Scientist: How does a small helical binder cover a patch of exposed aromatic and aliphatic side chains while accommodating the charged loop beside it? That is the problem posed by this site on a VRR-NUC domain-containing protein from Micrococcales.

The target sequence: MSERQLQELIIDLAKRMGWLSFHDYDSRRSTPGFPDLVMVHPRQCRILWRELKSETGTTRAEQKAWISALSLVGADVDVWRPRDWVSGRIERELRGQ

The starting two-helix minibinder: MSEEEIKKKAKKMIKKLRKMIRELEKRQKNLEKFLRRKGVKSEKLLEKIKKFYDFAKNALREVIKKLEK

This is the structural model for those sequences.
Amino acid sequence: MSERQLQELIIDLAKRMGWLSFHDYDSRRSTPGFPDLVMVHPRQCRILWRELKSETGTTRAEQKAWISALSLVGADVDVWRPRDWVSGRIERELRGQ
Amino acid sequence: MSEEEIKKKAKKMIKKLRKMIRELEKRQKNLEKFLRRKGVKSEKLLEKIKKFYDFAKNALREVIKKLEK
Repeated sequence: MSERQLQELIIDLAKRMGWLSFHDYDSRRSTPGFPDLVMVHPRQCRILWRELKSETGTTRAEQKAWISALSLVGADVDVWRPRDWVSGRIERELRGQ
Repeated sequence: MSEEEIKKKAKKMIKKLRKMIRELEKRQKNLEKFLRRKGVKSEKLLEKIKKFYDFAKNALREVIKKLEK
């Protein structure tokens, strides 16, 4: 499963659950490792920042540093991969579980 | 590495960091615009977004300050 295919599945599920999804597709982007997918649930007042990876895509040092630092300020930031879709982890996180 | 080479490398890194800050500002503005178009007005939600991007931008600004010394 490609990163793009994973994104389409997530956005479709999230929309049915009341999430607004925002992904910056600007190819001139210069912030390596910063999470590209933002999902906002207005009723639950929740925000998820996620970096999507293919199954074999590596998490670079910049990505790990960003995720660690942003988690310290209380942001819900993480990496999602196809295995997280298959296991149901992504669905559980979208539900708040 | 000579002192001149160290200064040149630092200036190049500062340029990169400033570009990253401008990109974060652009991302924040685009996200806030998207949410306004969708009718999102929650102050708590907008404050969470501001806190997230302010932290990221300030972290980069602190690195710039260290490189300028």

Colleague: The structures and binding effects here are all computed, and none is an experimental measurement. Each design is compared with the baseline, the best one so far.

Scientist: What happens with valine in place of the binder's Phe34?

Colleague: Computed binding goes down sharply. The ring in the first helix lies against target Leu20, Ser21 and Phe22, whereas the variant has no reliable placement. Valine is probably too short to cover that surface. The starting design remains the baseline.

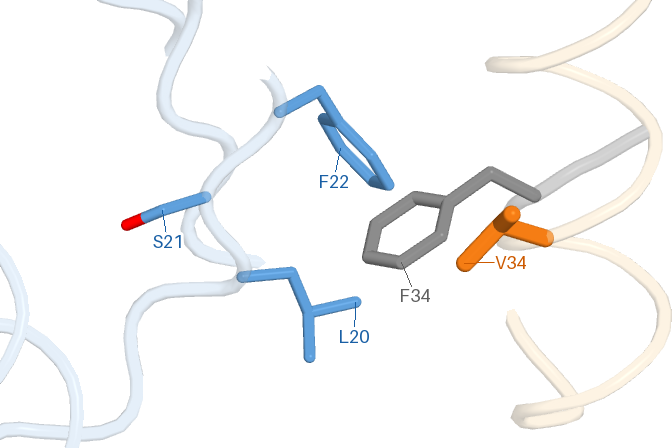
Valine in place of binder Phe34 near target Leu20, Ser21 and Phe22, with the old side chain gray, the new one orange and target residues blue. Here and below, any dashes link polar atoms that lie close in one sampled model; the text follows the consensus of the predictions, so the two can differ.

Scientist: And valine in place of Ala56, in the second helix?

Colleague: That is predicted to be very damaging, so alanine stays. Valine keeps alanine's contacts with target Phe34 and Trp66 and adds Leu70, but binder Phe55 loses target Ala69. The branched side chain may crowd a snug spot.

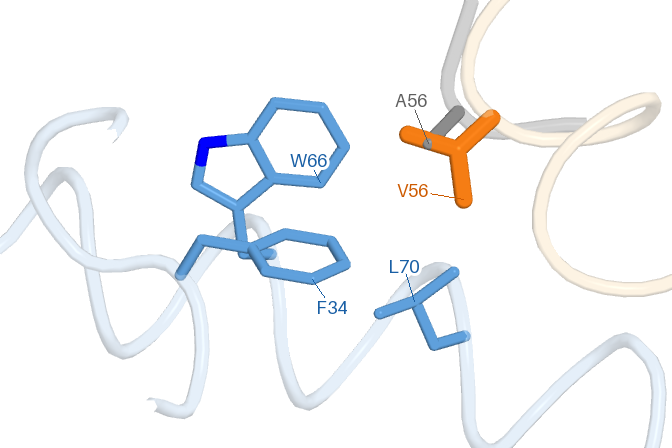
Valine in place of binder Ala56, with target Phe34, Trp66 and Leu70.

Scientist: Alanine in place of Lys44?

Colleague: It is predicted to be tolerated, without a gain, and the baseline stands. Lysine rests against target Cys45, which alanine only grazes, so that contact seems to matter little.

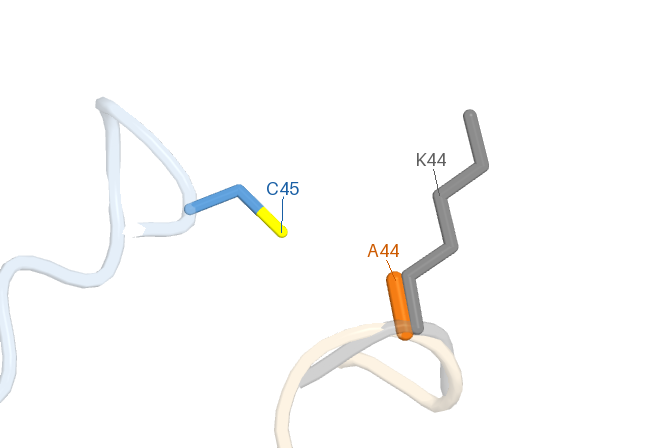
Alanine in place of binder Lys44, beside target Cys45.

Scientist: What about phenylalanine in place of Lys48, methionine in place of Lys51, valine in place of Ala56 and phenylalanine in place of Leu60?

Colleague: The design scores far below the baseline and is dropped. In the baseline, Lys48 hydrogen-bonds to the backbone of target Cys45, Lys51 has no lasting partner, and Ala56 and Leu60 meet target Trp66. The variant cannot be placed with confidence. Val56 is harmful alone, but the others may contribute.

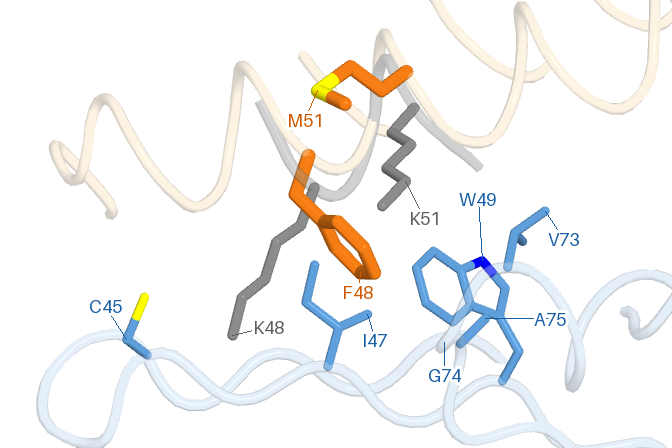
Phenylalanine and methionine in place of binder Lys48 and Lys51, laid onto the earlier pose near target Cys45, Ile47, Trp49 and Val73.

Scientist: How does tyrosine in place of Leu24 fare?

Colleague: It underperforms in silico, and leucine stays. Tyrosine retains leucine's contact with target Phe34 and also reaches Thr31. The contacts don't explain the loss.

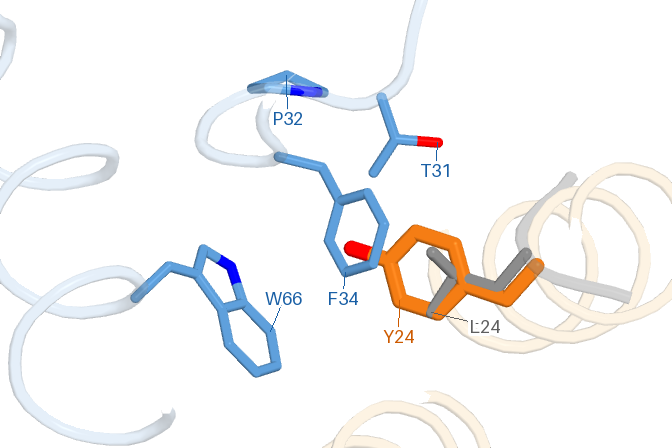
Tyrosine in place of binder Leu24, with target Thr31, Pro32, Phe34 and Trp66.

Scientist: Take isoleucine in place of Lys48, asparagine in place of Lys51, tryptophan in place of Phe52 and arginine in place of Tyr53.

Colleague: Computed binding falls steeply, so none is kept. The binder shifts: Ile48 cannot make the hydrogen bond to target Cys45, Trp52 and Arg53 give up target Phe34, and binder Arg27 loses its salt bridge to target Asp36. No single mutation can be blamed.

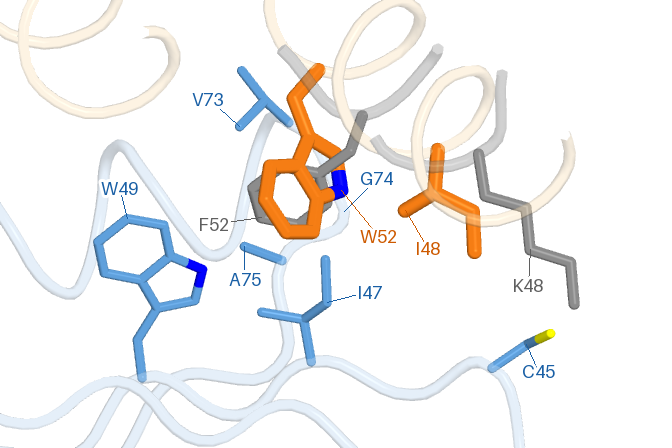
Tryptophan and isoleucine in place of binder Phe52 and Lys48, with the old binder laid onto the new pose near target Cys45, Ile47, Trp49 and Val73.

Scientist: And arginine in place of Lys26, glutamate in place of Lys38, isoleucine in place of Phe52 and leucine in place of Ala59?

Colleague: Computed binding goes up, making this the baseline. Position 26 no longer holds a positive charge close to target Arg28, and Glu38 preserves the contact with target Leu20. Ile52 keeps target Trp49 and Ala75 while releasing Phe34 and Leu70, and Leu59 brushes target Trp66 and Ala69. Binder Met20 also gains a backbone hydrogen bond to target Thr31. Less repulsion may help, but the credit belongs to the set.

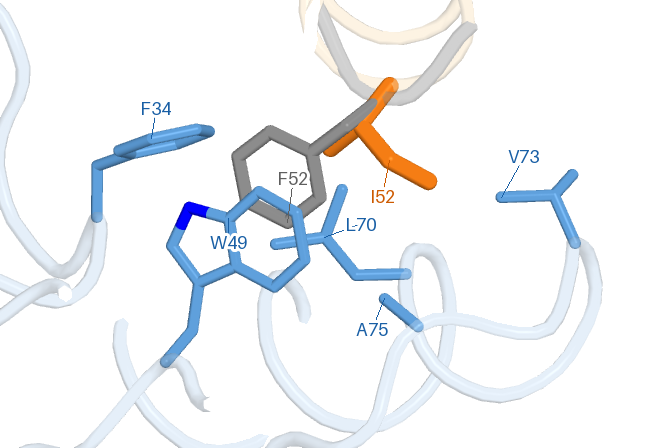
Isoleucine in place of binder Phe52, with target Phe34, Trp49, Leu70, Val73 and Ala75.

Scientist: What comes of methionine in place of Leu24, glycine in place of Asn30, serine in place of Glu38 and arginine in place of Lys48?

Colleague: The design scores about level with the baseline and is not adopted. Met24 additionally reaches target Trp66, while Gly30 nearly loses target Phe22. Ser38 still meets target Leu20, and Arg48 preserves the hydrogen bond to target Cys45. Gains and losses may cancel.

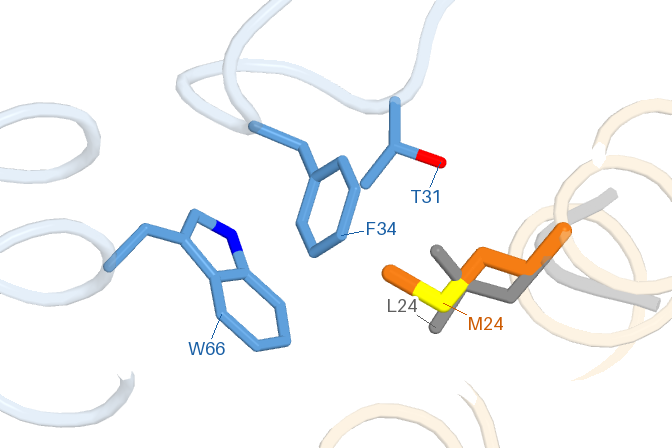
Methionine in place of binder Leu24, with target Thr31, Phe34 and Trp66.

Scientist: Phenylalanine in place of Lys16?

Colleague: It is predicted to be damaging, so the baseline holds. Lysine has no stable partner, and the ring finds target Pro32, but binder Met20 loses its hydrogen bond to target Thr31. In this setting, that may be a poor exchange.

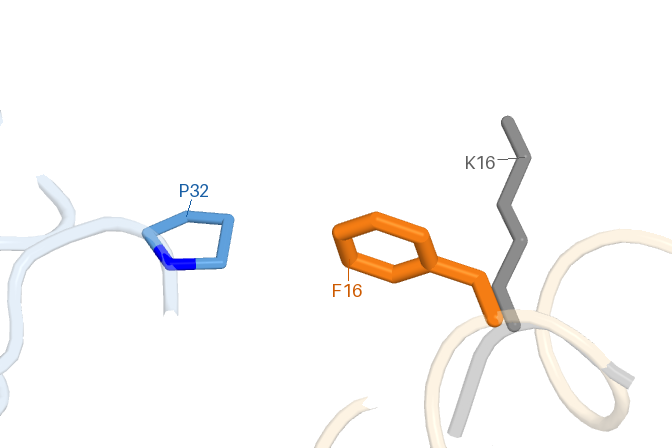
Phenylalanine in place of binder Lys16, beside target Pro32.

Scientist: Consider lysine in place of Glu23, glutamate in place of Arg27, tyrosine in place of Phe55 and valine in place of Leu59.

Colleague: Together they underperform in silico and are set aside. Lys23 gains hydrogen bonds to the backbone of target Arg28 and Ser30, but Glu27 forfeits salt bridges to target Asp24 and Asp36. Tyr55 loses target Leu70, and Val59 loses touch with the target. An acid near those aspartates is one plausible cost.

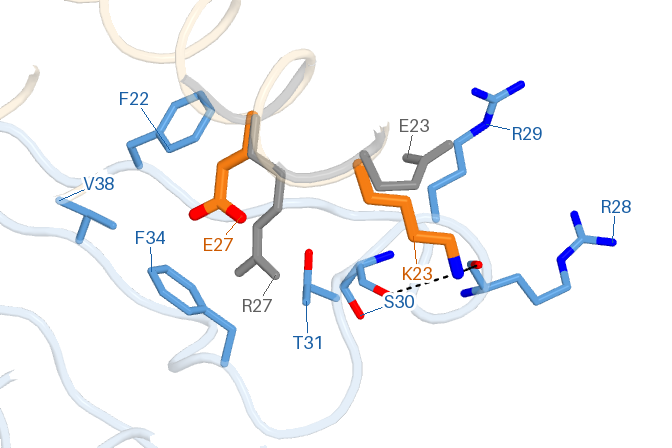
Glutamate and lysine in place of binder Arg27 and Glu23, with target Phe22, Arg28, Arg29, Ser30, Thr31 and Phe34.

Scientist: What does aspartate in place of Phe55 do?

Colleague: It is predicted to be advantageous and joins the baseline. The ring covers target Ala69, Leu70 and Val73, whereas aspartate meets only Val73. Elsewhere, binder Met20 trades target Thr31 and Pro32 for Trp66, and binder Glu23 hydrogen-bonds to the backbone of target Thr31. Removing the ring may let the binder settle differently, though local contacts alone don't explain the gain.

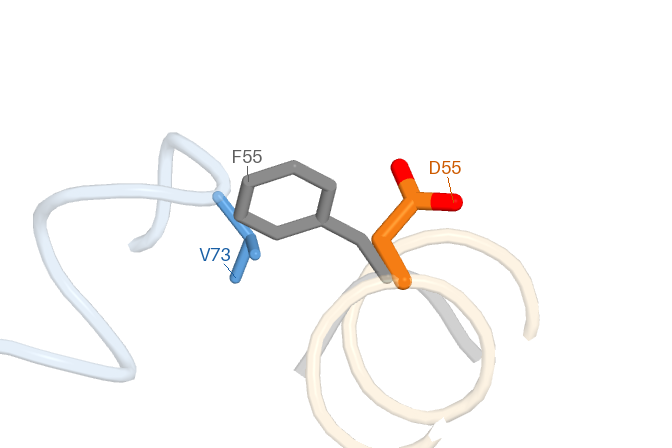
Aspartate in place of binder Phe55 beside target Val73, with the old binder laid onto the new pose.

Scientist: How about tryptophan in place of Asn30, serine in place of Phe34, arginine in place of Lys48 and leucine in place of Ala56?

Colleague: This scores below the baseline, which stays. Trp30 spreads over target Phe22, His23 and Asp24 but loses asparagine's hydrogen bond to Asp24, and Ser34 gives up target Leu20 and Ser21. Arg48 keeps its hydrogen bond, while Leu56 presses against target Ala69, Leu70 and Val73. Shrinking residue 34 and enlarging residue 56 are both suspects, given the valine results.

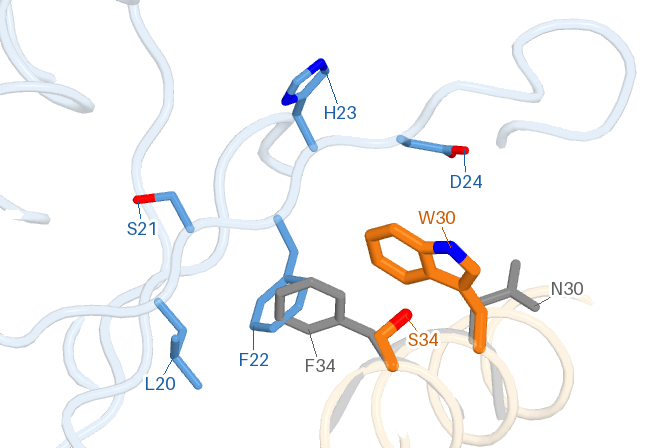
Tryptophan and serine in place of binder Asn30 and Phe34, with target Leu20, Ser21, Phe22, His23 and Asp24.

Scientist: And phenylalanine in place of Lys16, alanine in place of Lys19, threonine in place of Gln28 and methionine in place of Leu31?

Colleague: The design outperforms the baseline in silico and replaces it. Phe16 now lies against target Thr31 and Glu62, and Ala19 retains a backbone hydrogen bond to Thr31. Thr28, like glutamine, has no lasting target contact. Met31 keeps target Phe22 and exchanges Val38 for Val40. Phe16 hurts alone on an earlier baseline, so its effect may depend on its surroundings, or the other mutations may outweigh it.

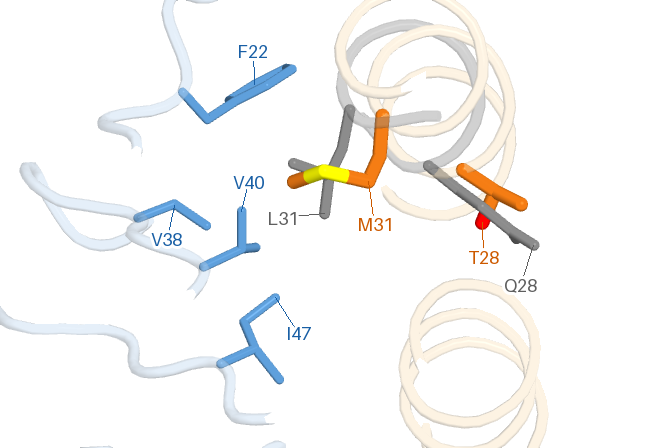
Methionine and threonine in place of binder Leu31 and Gln28, with target Phe22, Val38, Val40 and Ile47.

Scientist: Glutamine in place of Arg27?

Colleague: Computed binding hardly moves, and arginine stays. Glutamine loses the salt bridge to target Asp24 but still lies against target Phe34, suggesting that the charge is dispensable here.

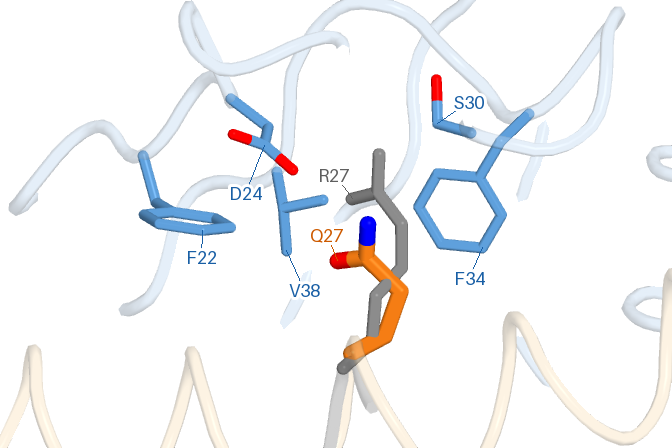
Glutamine in place of binder Arg27, with target Phe22, Asp24, Ser30, Phe34 and Val38.

Scientist: What of tyrosine in place of both Glu23 and Met31, methionine in place of Leu45 and valine in place of Asp55?

Colleague: That combination is predicted to be severely damaging and is discarded. It replaces Glu23, which hydrogen-bonds to target Ser30 and Thr31, along with side chains touching target Phe22, Val40, Pro42, Cys45 and Val73. No dependable pose emerges, so the cause is unresolved.

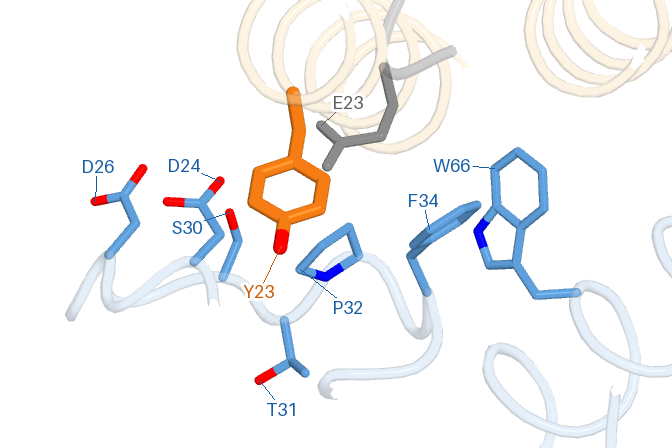
Tyrosine in place of binder Glu23, with target Asp24, Ser30, Thr31, Phe34 and Trp66.

Scientist: Valine in place of Asn30?

Colleague: It scores about the same as the baseline and is not carried forward. Both side chains rest against target Phe22, so a polar group seems unnecessary there.

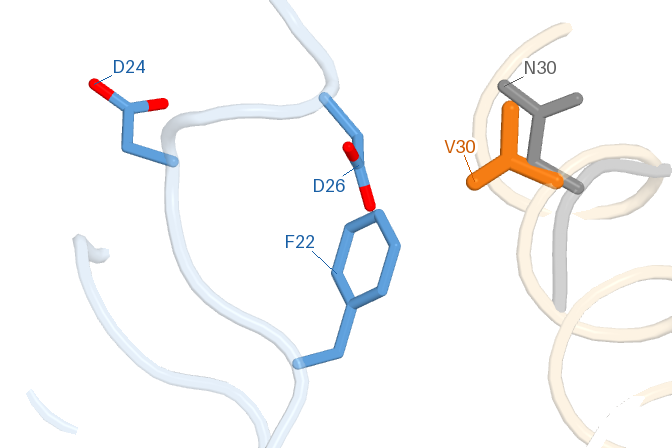
Valine in place of binder Asn30, with target Phe22, Asp24 and Asp26.

Scientist: And leucine in place of Met31, tyrosine in place of Arg37, methionine in place of Leu45 and arginine in place of Ala56?

Colleague: Computed binding drops a long way, leaving the baseline unchanged. Arg37's hydrogen bond to target Tyr25 and Leu45's fit against target Pro42 and Cys45 are at stake, as is the small side chain at 56. Without a trustworthy pose, their effects cannot be separated.

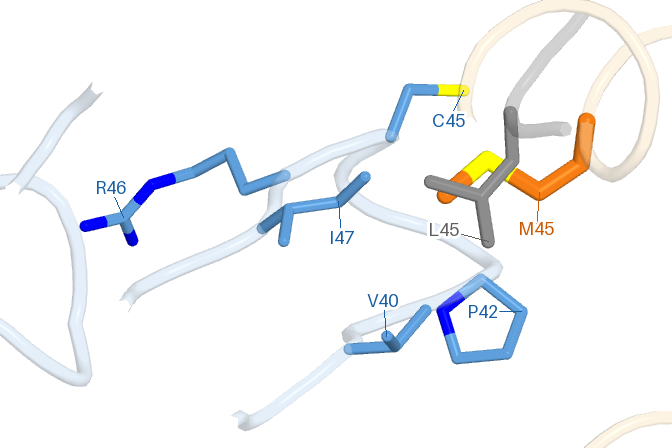
Methionine in place of binder Leu45, with target Val40, Pro42, Cys45, Arg46 and Ile47.

Scientist: Which design is best overall?

Colleague: The one with Phe16, Ala19, Arg26, Thr28, Met31, Glu38, Ile52, Asp55 and Leu59. It scores far above the start in silico, with a confidently modelled interface.

Its sequence: MSEEEIKKKAKKMIKFLRAMIRELERRTKNMEKFLRREGVKSEKLLEKIKKIYDDAKNLLREVIKKLEK

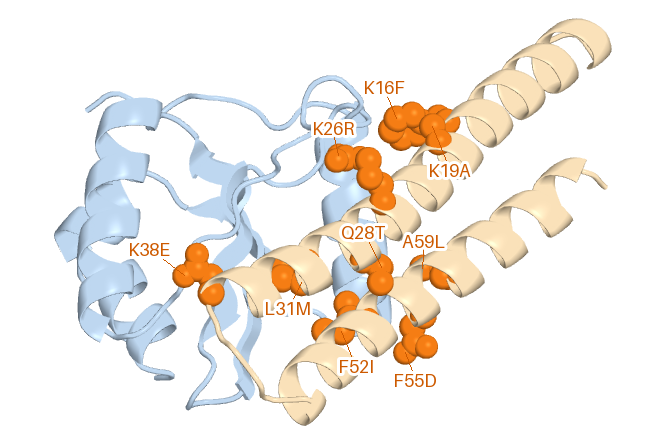
The final complex, with the target pale blue, the binder pale orange and side chains that differ from the start as orange spheres.

Scientist: So what does this target want from a binder?

Colleague: In the first helix, the predictions favor an aromatic ring at binder position 34 over target Leu20, Ser21 and Phe22, with aliphatic side chains at 24 and 31. The best model also has Glu23 hydrogen-bonding to target Ser30 and Thr31, Arg26 pairing with target Asp24, and Arg37 meeting target Tyr25, though none is tested alone.

In the second helix, they favor alanine at 56 and aspartate over phenylalanine at 55. Leu45, Ile49, Ile52, Tyr53 and Leu59 cover a hydrophobic stretch including target Pro42, Ile47, Trp49 and Val73, while lysine or arginine at 48 reaches the backbone of target Cys45.

Binder positions 27, 30 and 44 accept glutamine, valine and alanine, respectively. The predictions argue against shrinking Phe34, enlarging Ala56, putting tyrosine at 24, or assuming that more hydrophobic contact always helps.